The target is an OmpH family outer membrane protein from a Saprospiraceae bacterium.

Target sequence: MKHLFMVFFLFFIGFTMNGQKNITFINQQVENLEIQLVKKGEHLKLTTLQLEELSKIFNEKFERVQTVLAKYSVKSEVSKEMTKIEDEFTPKVESILTFNQRLALHNERKKPVKSSLE

Starting nanobody, numbered sequentially along the chain: QVQLVESGGGLVQAGGSLRLSCAASGNIRPVRSMGWYRQTPGSQRELVATILLYPGPGAGNTNYVDSVKGRFTISGDNAKNTVYLQMSSLKPEDTAVYYCNLRQIVVTEIKRYEYWGQGTQVTVSS

This is the structural model for those sequences.
């Protein structure tokens, strides 16, 4: 019973850690976006509806990133594929933002945002 | 649930430096933003600097308001749940109460949790 419990415990820990990776990725993307928005004013923070929609968008992005990392090992090829992912997902993210939120992002001097999964 | 304790404020001459600290305790999530806001009497709190903290490599992203760029540096210590604001080349206009802020968005709950410290006074004399 105790050694069977340890087997279930190790399996549960492995499953939890996998689930935490996509949740951690999504949280990182959402937090970074909100920081950039509120830099221009607290009224520009994400709404509850936007948080829900962004979670879906960034989960899709996470799956695409994982596919690239599984398929490519050469650094230049990975970088090229990550750029394609950014180009695809930036319009998806901006489509759920308000005009004023998009204006706040476009008026910033933009810096690349590195994924915590790199 | 989360408590924030600021320290390091005080009186300093213009051109001087101060280092603020903010220690967080309680239910701190692995991904959170922490930062500093400041307030003068009769005004609303204004953002100074933020840092995004998360597990793994590639230290958190930092953001600053334009008036402090090049003079202030925010940094974090994940192990201690602590952030620092190194303030250099201080001006009388930097005189304010500085508040630590912690924000954690929990996407599985679709909720934002926000916490504030009690504030620490920074006074810059000419």
């Amino acid at each position: 019973m105790k050694h069977l419990f340890m087997v279930f415990f190790l399996f549960f820990i492995g499953f939890t850690m996998n689930g935490q990776k996509n949740i951690t990725f999504i949280n990182q993307q959402v937090e970074n976006l909100e920081i950039q928005l509120v830099k221009k004013g607290e009224h520009l923070k994400l709404t509850t509806l936007q948080l829900e929609e962004l979670s879906k968008i960034f989960n899709e992005k996470f799956e695409r990133v994982q596919t690239v990392l599984a398929k490519y090992s050469v650094k230049s090829e990975v970088s090229k594929e990550m750029t394609k992912i950014e180009d695809e997902f930036t319009p998806k993210v901006e489509s759920i933002l308000t005009f004023n939120q998009r204006l706040a992002l476009h008026n910033e001097r933009k810096k690349p945002v590195k994924s915590s999964l790199e | 649930q989360v408590q924030l304790v600021e320290s390091g404020g005080g009186l300093v001459q213009a051109g001087g430096s101060l280092r603020l600290s903010c220690a967080a305790s309680g239910n701190i999530r692995p991904v959170r933003s922490m930062g500093w806001y400041r307030q003068t009497p009769g005004s609303q709190r204004e953002l100074v600097a933020t840092i995004l903290l998360y597990p793994g490599p590639g230290a958190g992203n930092t953001n600053y308001v334009d008036s402090v760029k090049g003079r202030f540096t925010i940094s974090g210590d994940n192990a201690k749940n602590t952030v620092y604001l190194q303030m250099s080349s201080l001006k009388p206009e930097d005189t304010a109460v500085y508040y630590c802020n912690l924000r954690q968005i929990v996407v599985t709950e679709i909720k934002r949790y926000e916490y504030w410290g009690q504030g620490t006074q920074v006074t810059v004399s000419s």

All structures and effects on binding described here are computed predictions, not laboratory measurements.

## Step 1

How does Ile105→Arg/Val107→His/Ile110→Leu, all in CDR3, compare with the starting design, our first template?

It ranks far lower, and no reliable complex is predicted. In the template, Ile105 rests against the target's Val30, Glu31, Glu34 and Leu51, Val107 against its Ile26, Asn27 and Val30, and Ile110 against its Thr48 and Glu52. Larger polar side chains probably suit this partly hydrophobic surface poorly, though no single mutation can be blamed.

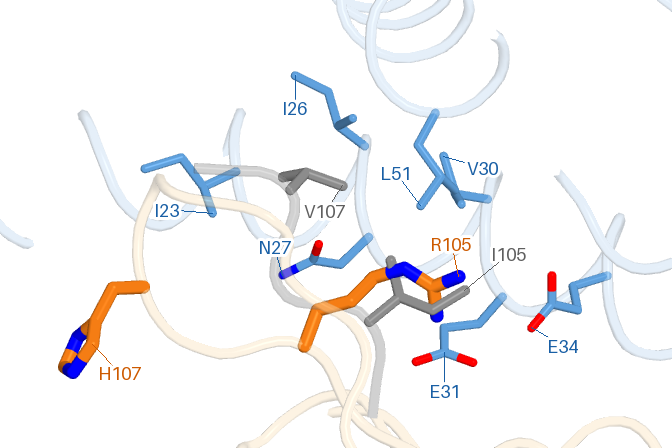
Ile105→Arg/Val107→His laid onto the template's pose near target Ile26, Val30 and Leu51, with old side chains gray, new ones orange and target residues blue. Only one of the repeated predictions is pictured each time, with dashes for its possible hydrogen bonds; the text counts only contacts that most of the models share.

## Step 2

What does Leu52→Tyr/Ile105→Met do to CDR2 and CDR3?

The pair is predicted to impair binding severely, leaving the pose uncertain. The binder's Leu52 lies against target Glu31, Asn32 and Ile35, where a tyrosine ring may be too bulky. Methionine keeps position 105 nonpolar but lacks isoleucine's compact, branched shape.

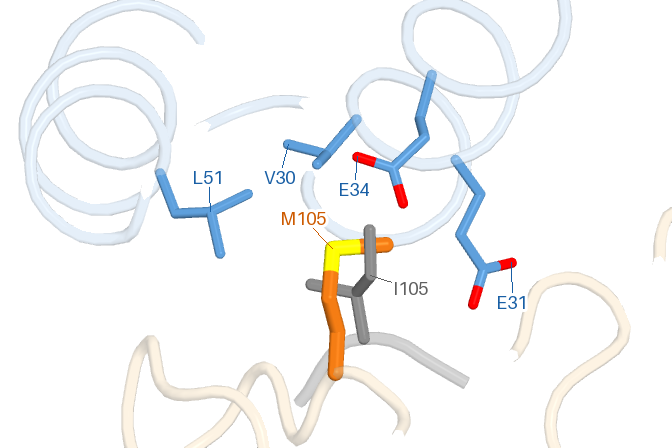
Ile105→Met beside target Val30, Glu31, Glu34 and Leu51.

## Step 3

What follows from Ser33→Gln/Pro55→Asn/Thr108→Glu, one mutation in each CDR?

The design ranks higher and becomes the template. Gln33 touches target Ile35 and Glu108 touches target Ile23, as their predecessors did, while position 55 still has no steady partner, so these contacts do not explain the gain.

The pose shifts, however. Ile105 adds a backbone hydrogen bond to target Asn27, and Ile110 reaches target Leu51. Framework Leu47 leaves target Lys39, and the binder's Glu114 moves away from the like-charged target Glu42. A better-seated CDR3 may be the benefit.

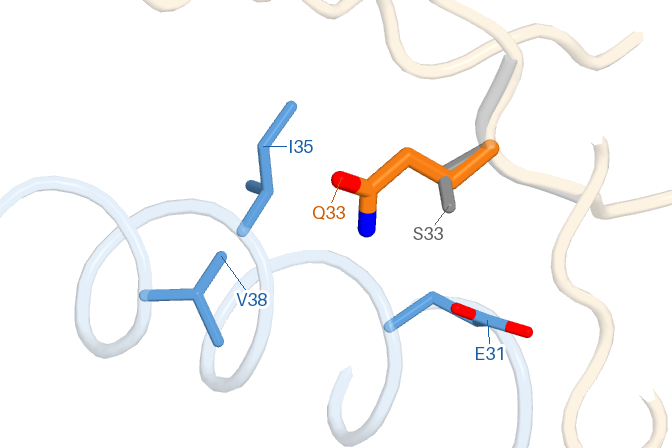
Ser33→Gln near target Glu31, Ile35 and Val38, with the old binder laid onto the new pose.

## Step 4

Where does Ile51→Lys/Asn55→Gln/Ile105→Ser rank?

Far below the template, with no dependable pose. In CDR2, Ile51 only grazed target Ile35 and Asn55 had no steady contact. Serine is probably too small and polar to cover target Val30 and Leu51 as Ile105 did, although the new lysine could also disturb the nanobody's fold.

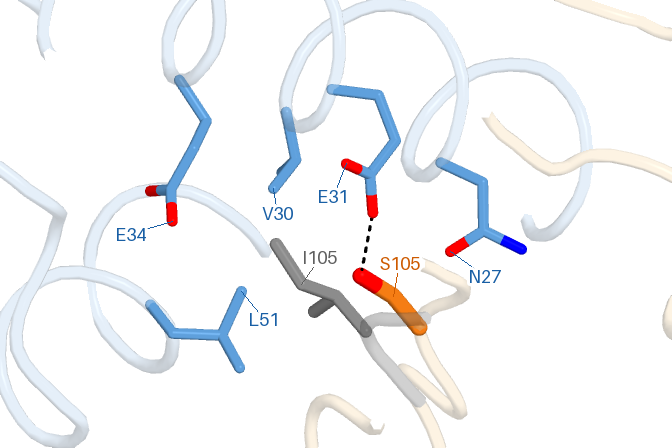
Ile105→Ser with target Asn27, Val30, Glu34 and Leu51.

## Step 5

What is the predicted effect of Thr50→Phe/Pro57→Tyr/Ile105→Lys?

It is strongly negative, and the complex cannot be placed with confidence. The aromatic rings replace CDR2 residues that had little contact with the target. Lys105 might seem a match for target Glu31 and Glu34, but Ile105 also covered Val30 and Leu51 there, and charge may be a poor substitute for that fit.

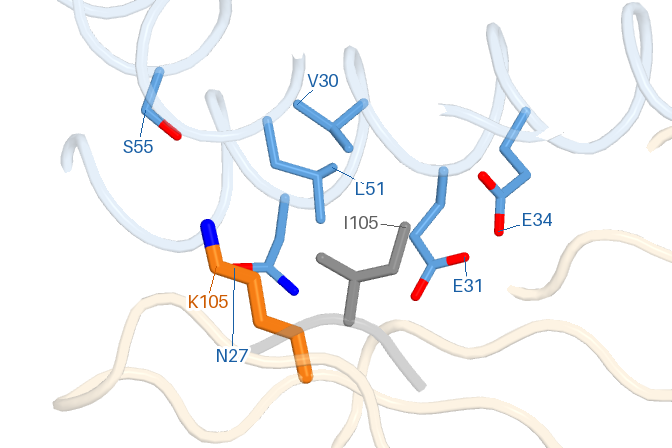
Ile105→Lys on the template's pose, among target Val30, Glu31, Glu34 and Leu51.

## Step 6

How does Asn55→Tyr/Ile105→Leu/Val107→Thr fare?

It ranks much lower and yields no trustworthy pose. Leucine moves the branch point of residue 105, and threonine brings a hydroxyl to where Val107 met target Ile26 and Val30. CDR3 may need both precise shape and nonpolar character, but the added CDR2 tyrosine clouds that inference.

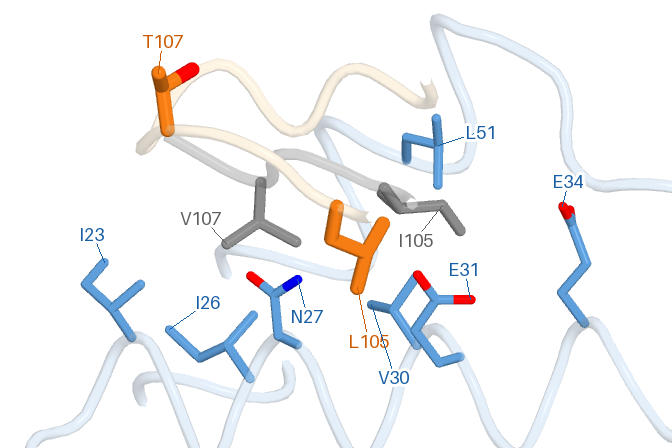
Ile105→Leu/Val107→Thr on the template's pose, near target Ile26, Val30 and Leu51.

## Step 7

What happens with Val31→Pro/Pro57→Thr?

The predicted effect is large and negative, with no settled binding mode. Val31 in CDR1 lay against target Asn27, Gln28 and Glu31, whereas Pro57 in CDR2 had no steady partner. Proline restricts the backbone, so adding it to one loop and removing it from another could reshape both.

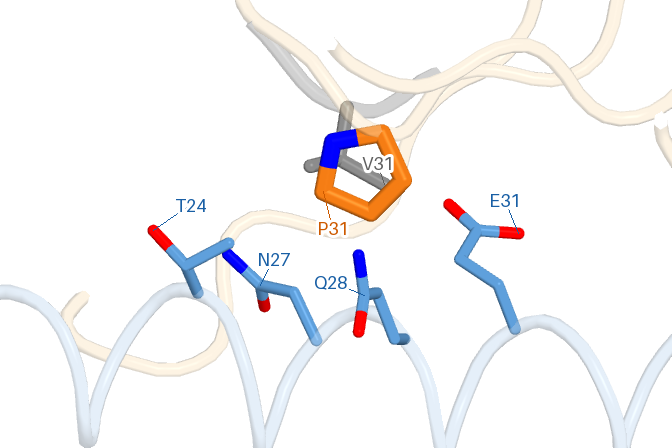
Val31→Pro next to target Asn27, Gln28 and Glu31.

## Step 8

Does Gln33→Thr/Tyr54→Leu, in CDR1 and CDR2, rank above or below the template?

It ranks lower. Thr33 keeps the contact with target Ile35 and adds a hydrogen bond to target Glu31, while Leu54 meets target Gln28 as tyrosine did. But the pose shifts: Ile105 loses its backbone bond to target Asn27, Val31 leaves target Glu31, and the binder's Glu114 again approaches target Glu42. These costs seem to outweigh the new bonds, including one from framework Asn63 to target Gln36.

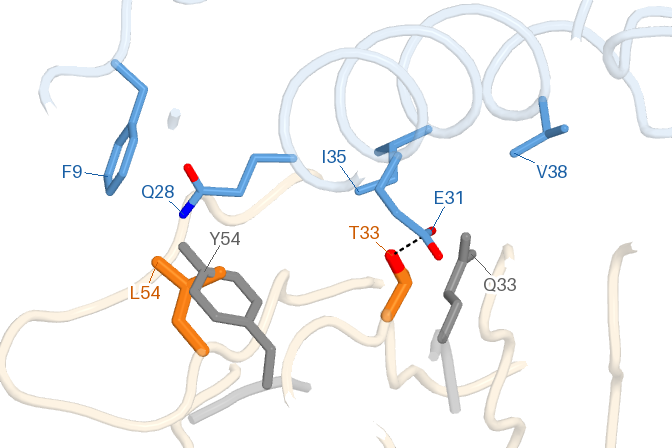
Gln33→Thr/Tyr54→Leu with target Gln28, Glu31 and Ile35.

## Step 9

What does Val31→Asn/Tyr54→Gln bring to the same loops?

It is predicted to improve binding and is carried forward as the template. Asn31 keeps only target Asn27 among valine's partners. Gln54 stays against target Gln28 and now hydrogen-bonds to its backbone, and the backbone of Asn55 bonds to that residue too. Framework Asn61 loses its bond to target Asn32. Amide side chains plausibly suit this polar stretch of helix, though the two mutations share the credit.

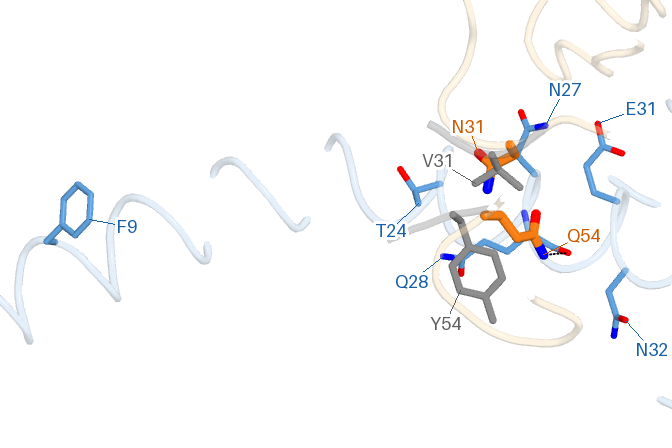
Val31→Asn/Tyr54→Gln with target Asn27, Gln28, Glu31 and Asn32.

## Step 10

How does the CDR3 pair Arg103→Lys/Arg112→Glu affect the design?

It ranks far lower, and its pose is unresolved. Arg103 formed a salt bridge with target Glu42. Arg112 formed one with target Glu34 and bonded to the backbone of target Leu46, despite the like-charged Lys45 nearby. Lysine keeps the charge at 103 with less reach, while Glu112 would face another acid, making the charge reversal the likelier cause.

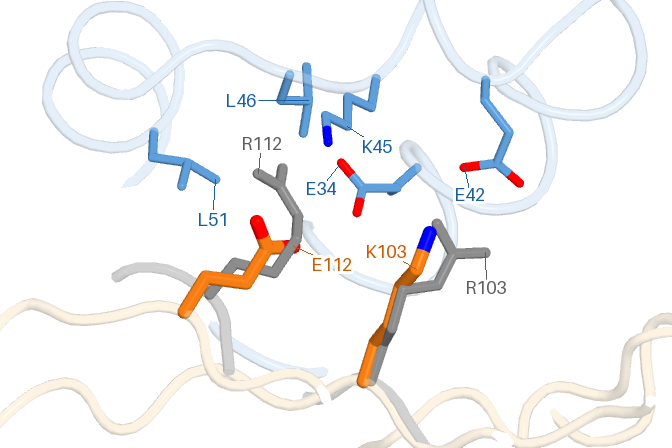
Arg103→Lys/Arg112→Glu on the template's pose, near target Glu34, Glu42, Lys45 and Leu46.

## Step 11

What is expected of Leu52→Phe/Pro57→Gly/Ile105→Thr?

Predicted binding is greatly impaired, and no credible pose emerges. Phenylalanine adds bulk beside target Ile35, and glycine loosens CDR2 where Pro57 now touches target Gln28. Threonine branches like isoleucine but offers less nonpolar surface to target Val30 and Leu51. Any of these could contribute.

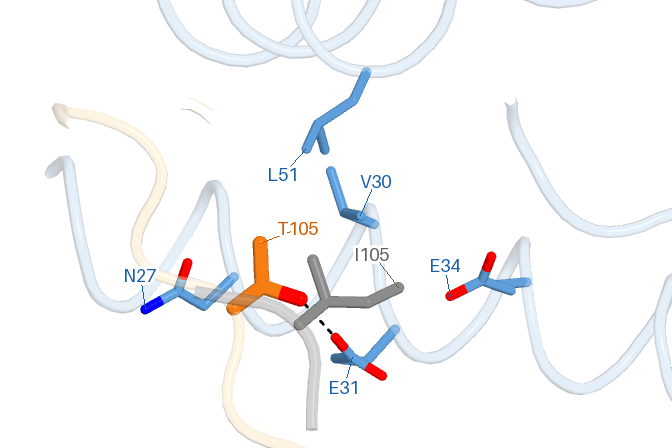
Ile105→Thr facing target Val30, Glu31 and Leu51.

## Step 12

Which way does Asn55→Thr/Val107→Trp move the ranking?

Sharply lower. Thr55 preserves CDR2's backbone bond to target Gln28. Trp107 keeps target Ile26 and Val30 and spreads to Ile23, Leu51 and Ser55, but loses valine's backbone bond to Asn27. The binder's Arg29 and Ile105 also lose their bonds to that asparagine, although Asn31 gains one, and Ile105 leaves target Val30. The large ring appears to unseat its neighbors.

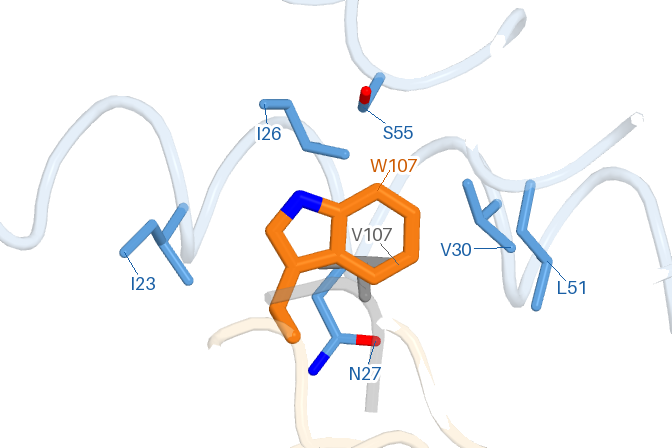
Val107→Trp amid target Ile23, Ile26, Asn27, Val30 and Leu51.

## Step 13

How does Asn31→His/Asn55→Thr/Val107→Leu compare with the template?

Its predicted effect is strongly negative. Yet His31 gains a hydrogen bond to target Asn27, Thr55 adds one to target Gln28, and Leu107 keeps valine's contacts while reaching target Leu51. The contacts do not explain the drop, a reminder that more of them need not mean a better design.

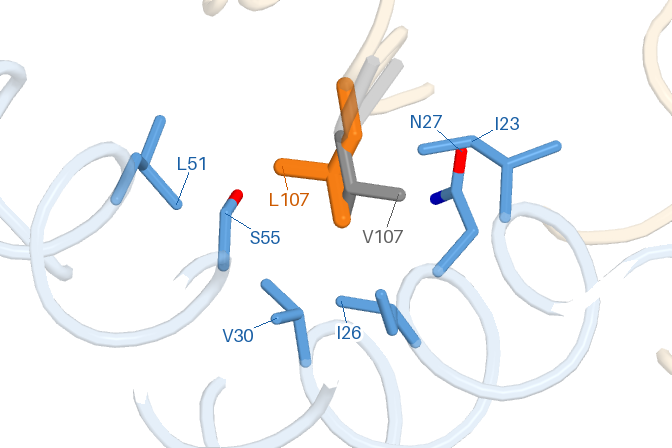
Val107→Leu with target Ile26, Asn27, Val30 and Leu51.

## Step 14

What comes of Gln104→Asn/Ile105→Tyr/Ile110→Leu in CDR3?

The variant ranks far lower, without a convincing pose. Gln104 only brushed target Glu31, so the other mutations are likelier causes. Tyrosine may crowd the site between target Val30 and Leu51, and leucine alters the shape that Ile110 presented to target Thr48, Leu51 and Glu52.

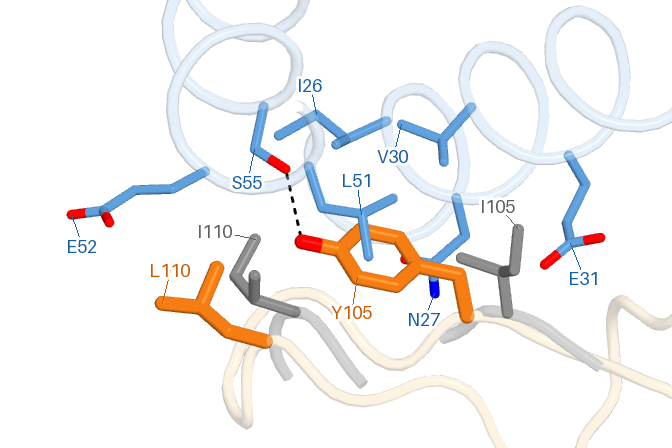
Ile105→Tyr/Ile110→Leu near target Val30, Leu51 and Glu52.

## Step 15

What would Leu52→Tyr/Gln104→Gly/Val107→Ala do?

It is predicted to impair binding heavily, and the docking becomes uncertain. Alanine would cover less of target Ile26 and Val30 than valine did, and glycine may slacken CDR3. Tyrosine again replaces the leucine beside target Ile35, so the causes cannot be separated.

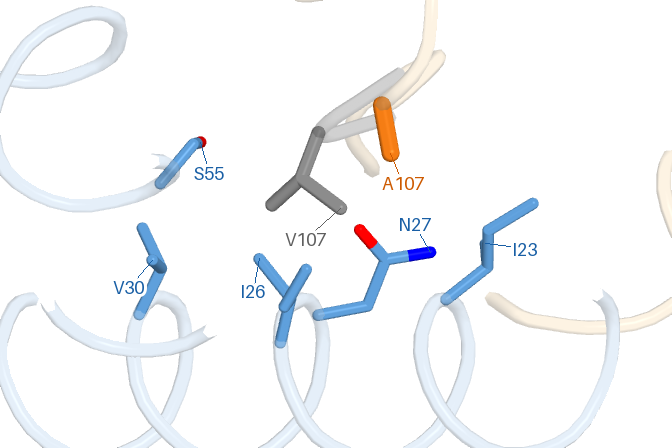
Val107→Ala beside target Ile26, Asn27 and Val30.

## Step 16

How does Gln33→Val/Pro57→Ala turn out?

It ranks much lower. Val33 still touches target Ile35, but Ala57 lacks proline's contact with target Gln28. Gln54 also lets go of that residue, and the binder's Arg29 loses its bond to target Asn27. Proline may hold CDR2 in shape, although the CDR1 mutation could matter too.

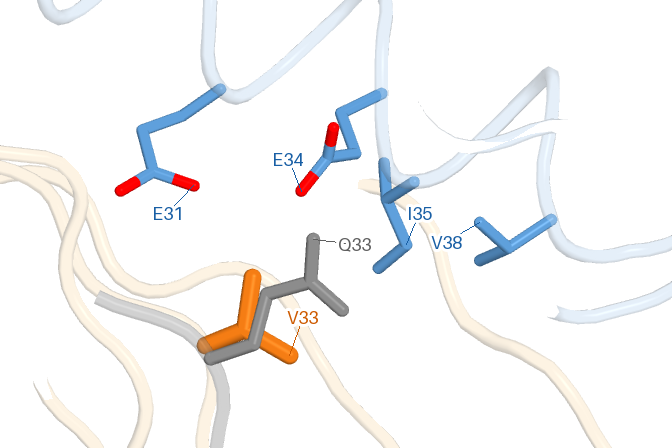
Gln33→Val with target Glu31, Ile35 and Val38.

## Step 17

What is the outcome of Leu52→Pro/Gly56→Tyr/Arg112→Leu?

The predicted effect is severely negative, with no firm pose. In CDR2, proline may distort the strand that meets target Ile35, and tyrosine replaces a flexible glycine that only skimmed target Gln28. In CDR3, leucine can supply neither Arg112's salt bridge to target Glu34 nor its side-chain hydrogen bonding.

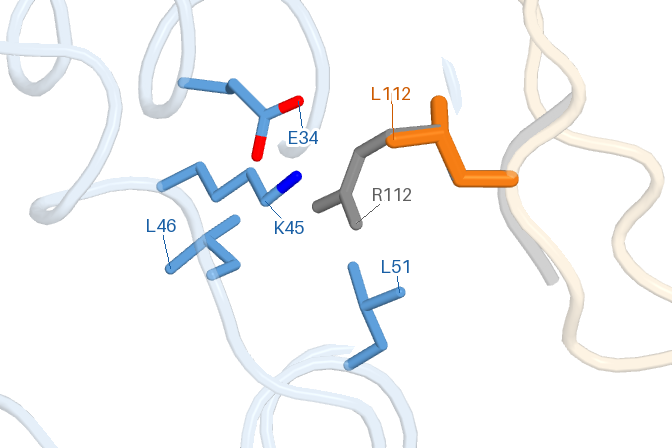
Arg112→Leu on the template's pose, near target Glu34, Lys45 and Leu46.

## The resulting design

The best design is the template from step 9, carrying Val31→Asn/Ser33→Gln/Tyr54→Gln/Pro55→Asn/Thr108→Glu. It ranks far higher than the start, and its interface is predicted with confidence.

Final sequence: QVQLVESGGGLVQAGGSLRLSCAASGNIRPNRQMGWYRQTPGSQRELVATILLQNGPGAGNTNYVDSVKGRFTISGDNAKNTVYLQMSSLKPEDTAVYYCNLRQIVVEEIKRYEYWGQGTQVTVSS

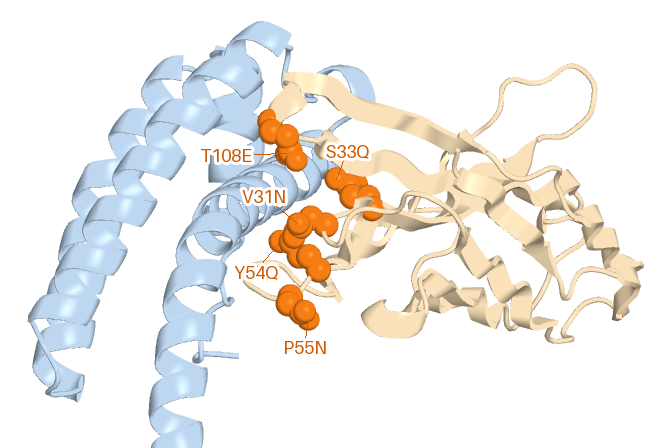
The whole final complex, with the target pale blue, the binder pale orange and side chains that differ from the start as orange spheres.

## What this target favors

The predictions favor compact, branched, nonpolar CDR3 residues, Ile105, Val107 and Ile110, over the target's Ile26, Val30 and Leu51, with backbone hydrogen bonds to its Asn27 and Glu31. They also favor arginines at binder positions 103 and 112, opposite target Glu42 and Glu34.

Around target Asn27 and Gln28, the preferred binder has amides at 31, 54 and 55, supported by Arg29 and Pro57. Leu52 and Gln33 cover target Ile35, Glu108 meets target Ile23, and framework residues 61 to 63 contact target Lys39.

The predictions argue against resizing or adding polarity to positions 105 and 107, placing rings at 52, removing the positive charge at 112, or replacing Pro57. Every variant altering these positions ranked far lower, but each carried several mutations, so the individual preferences remain inferences.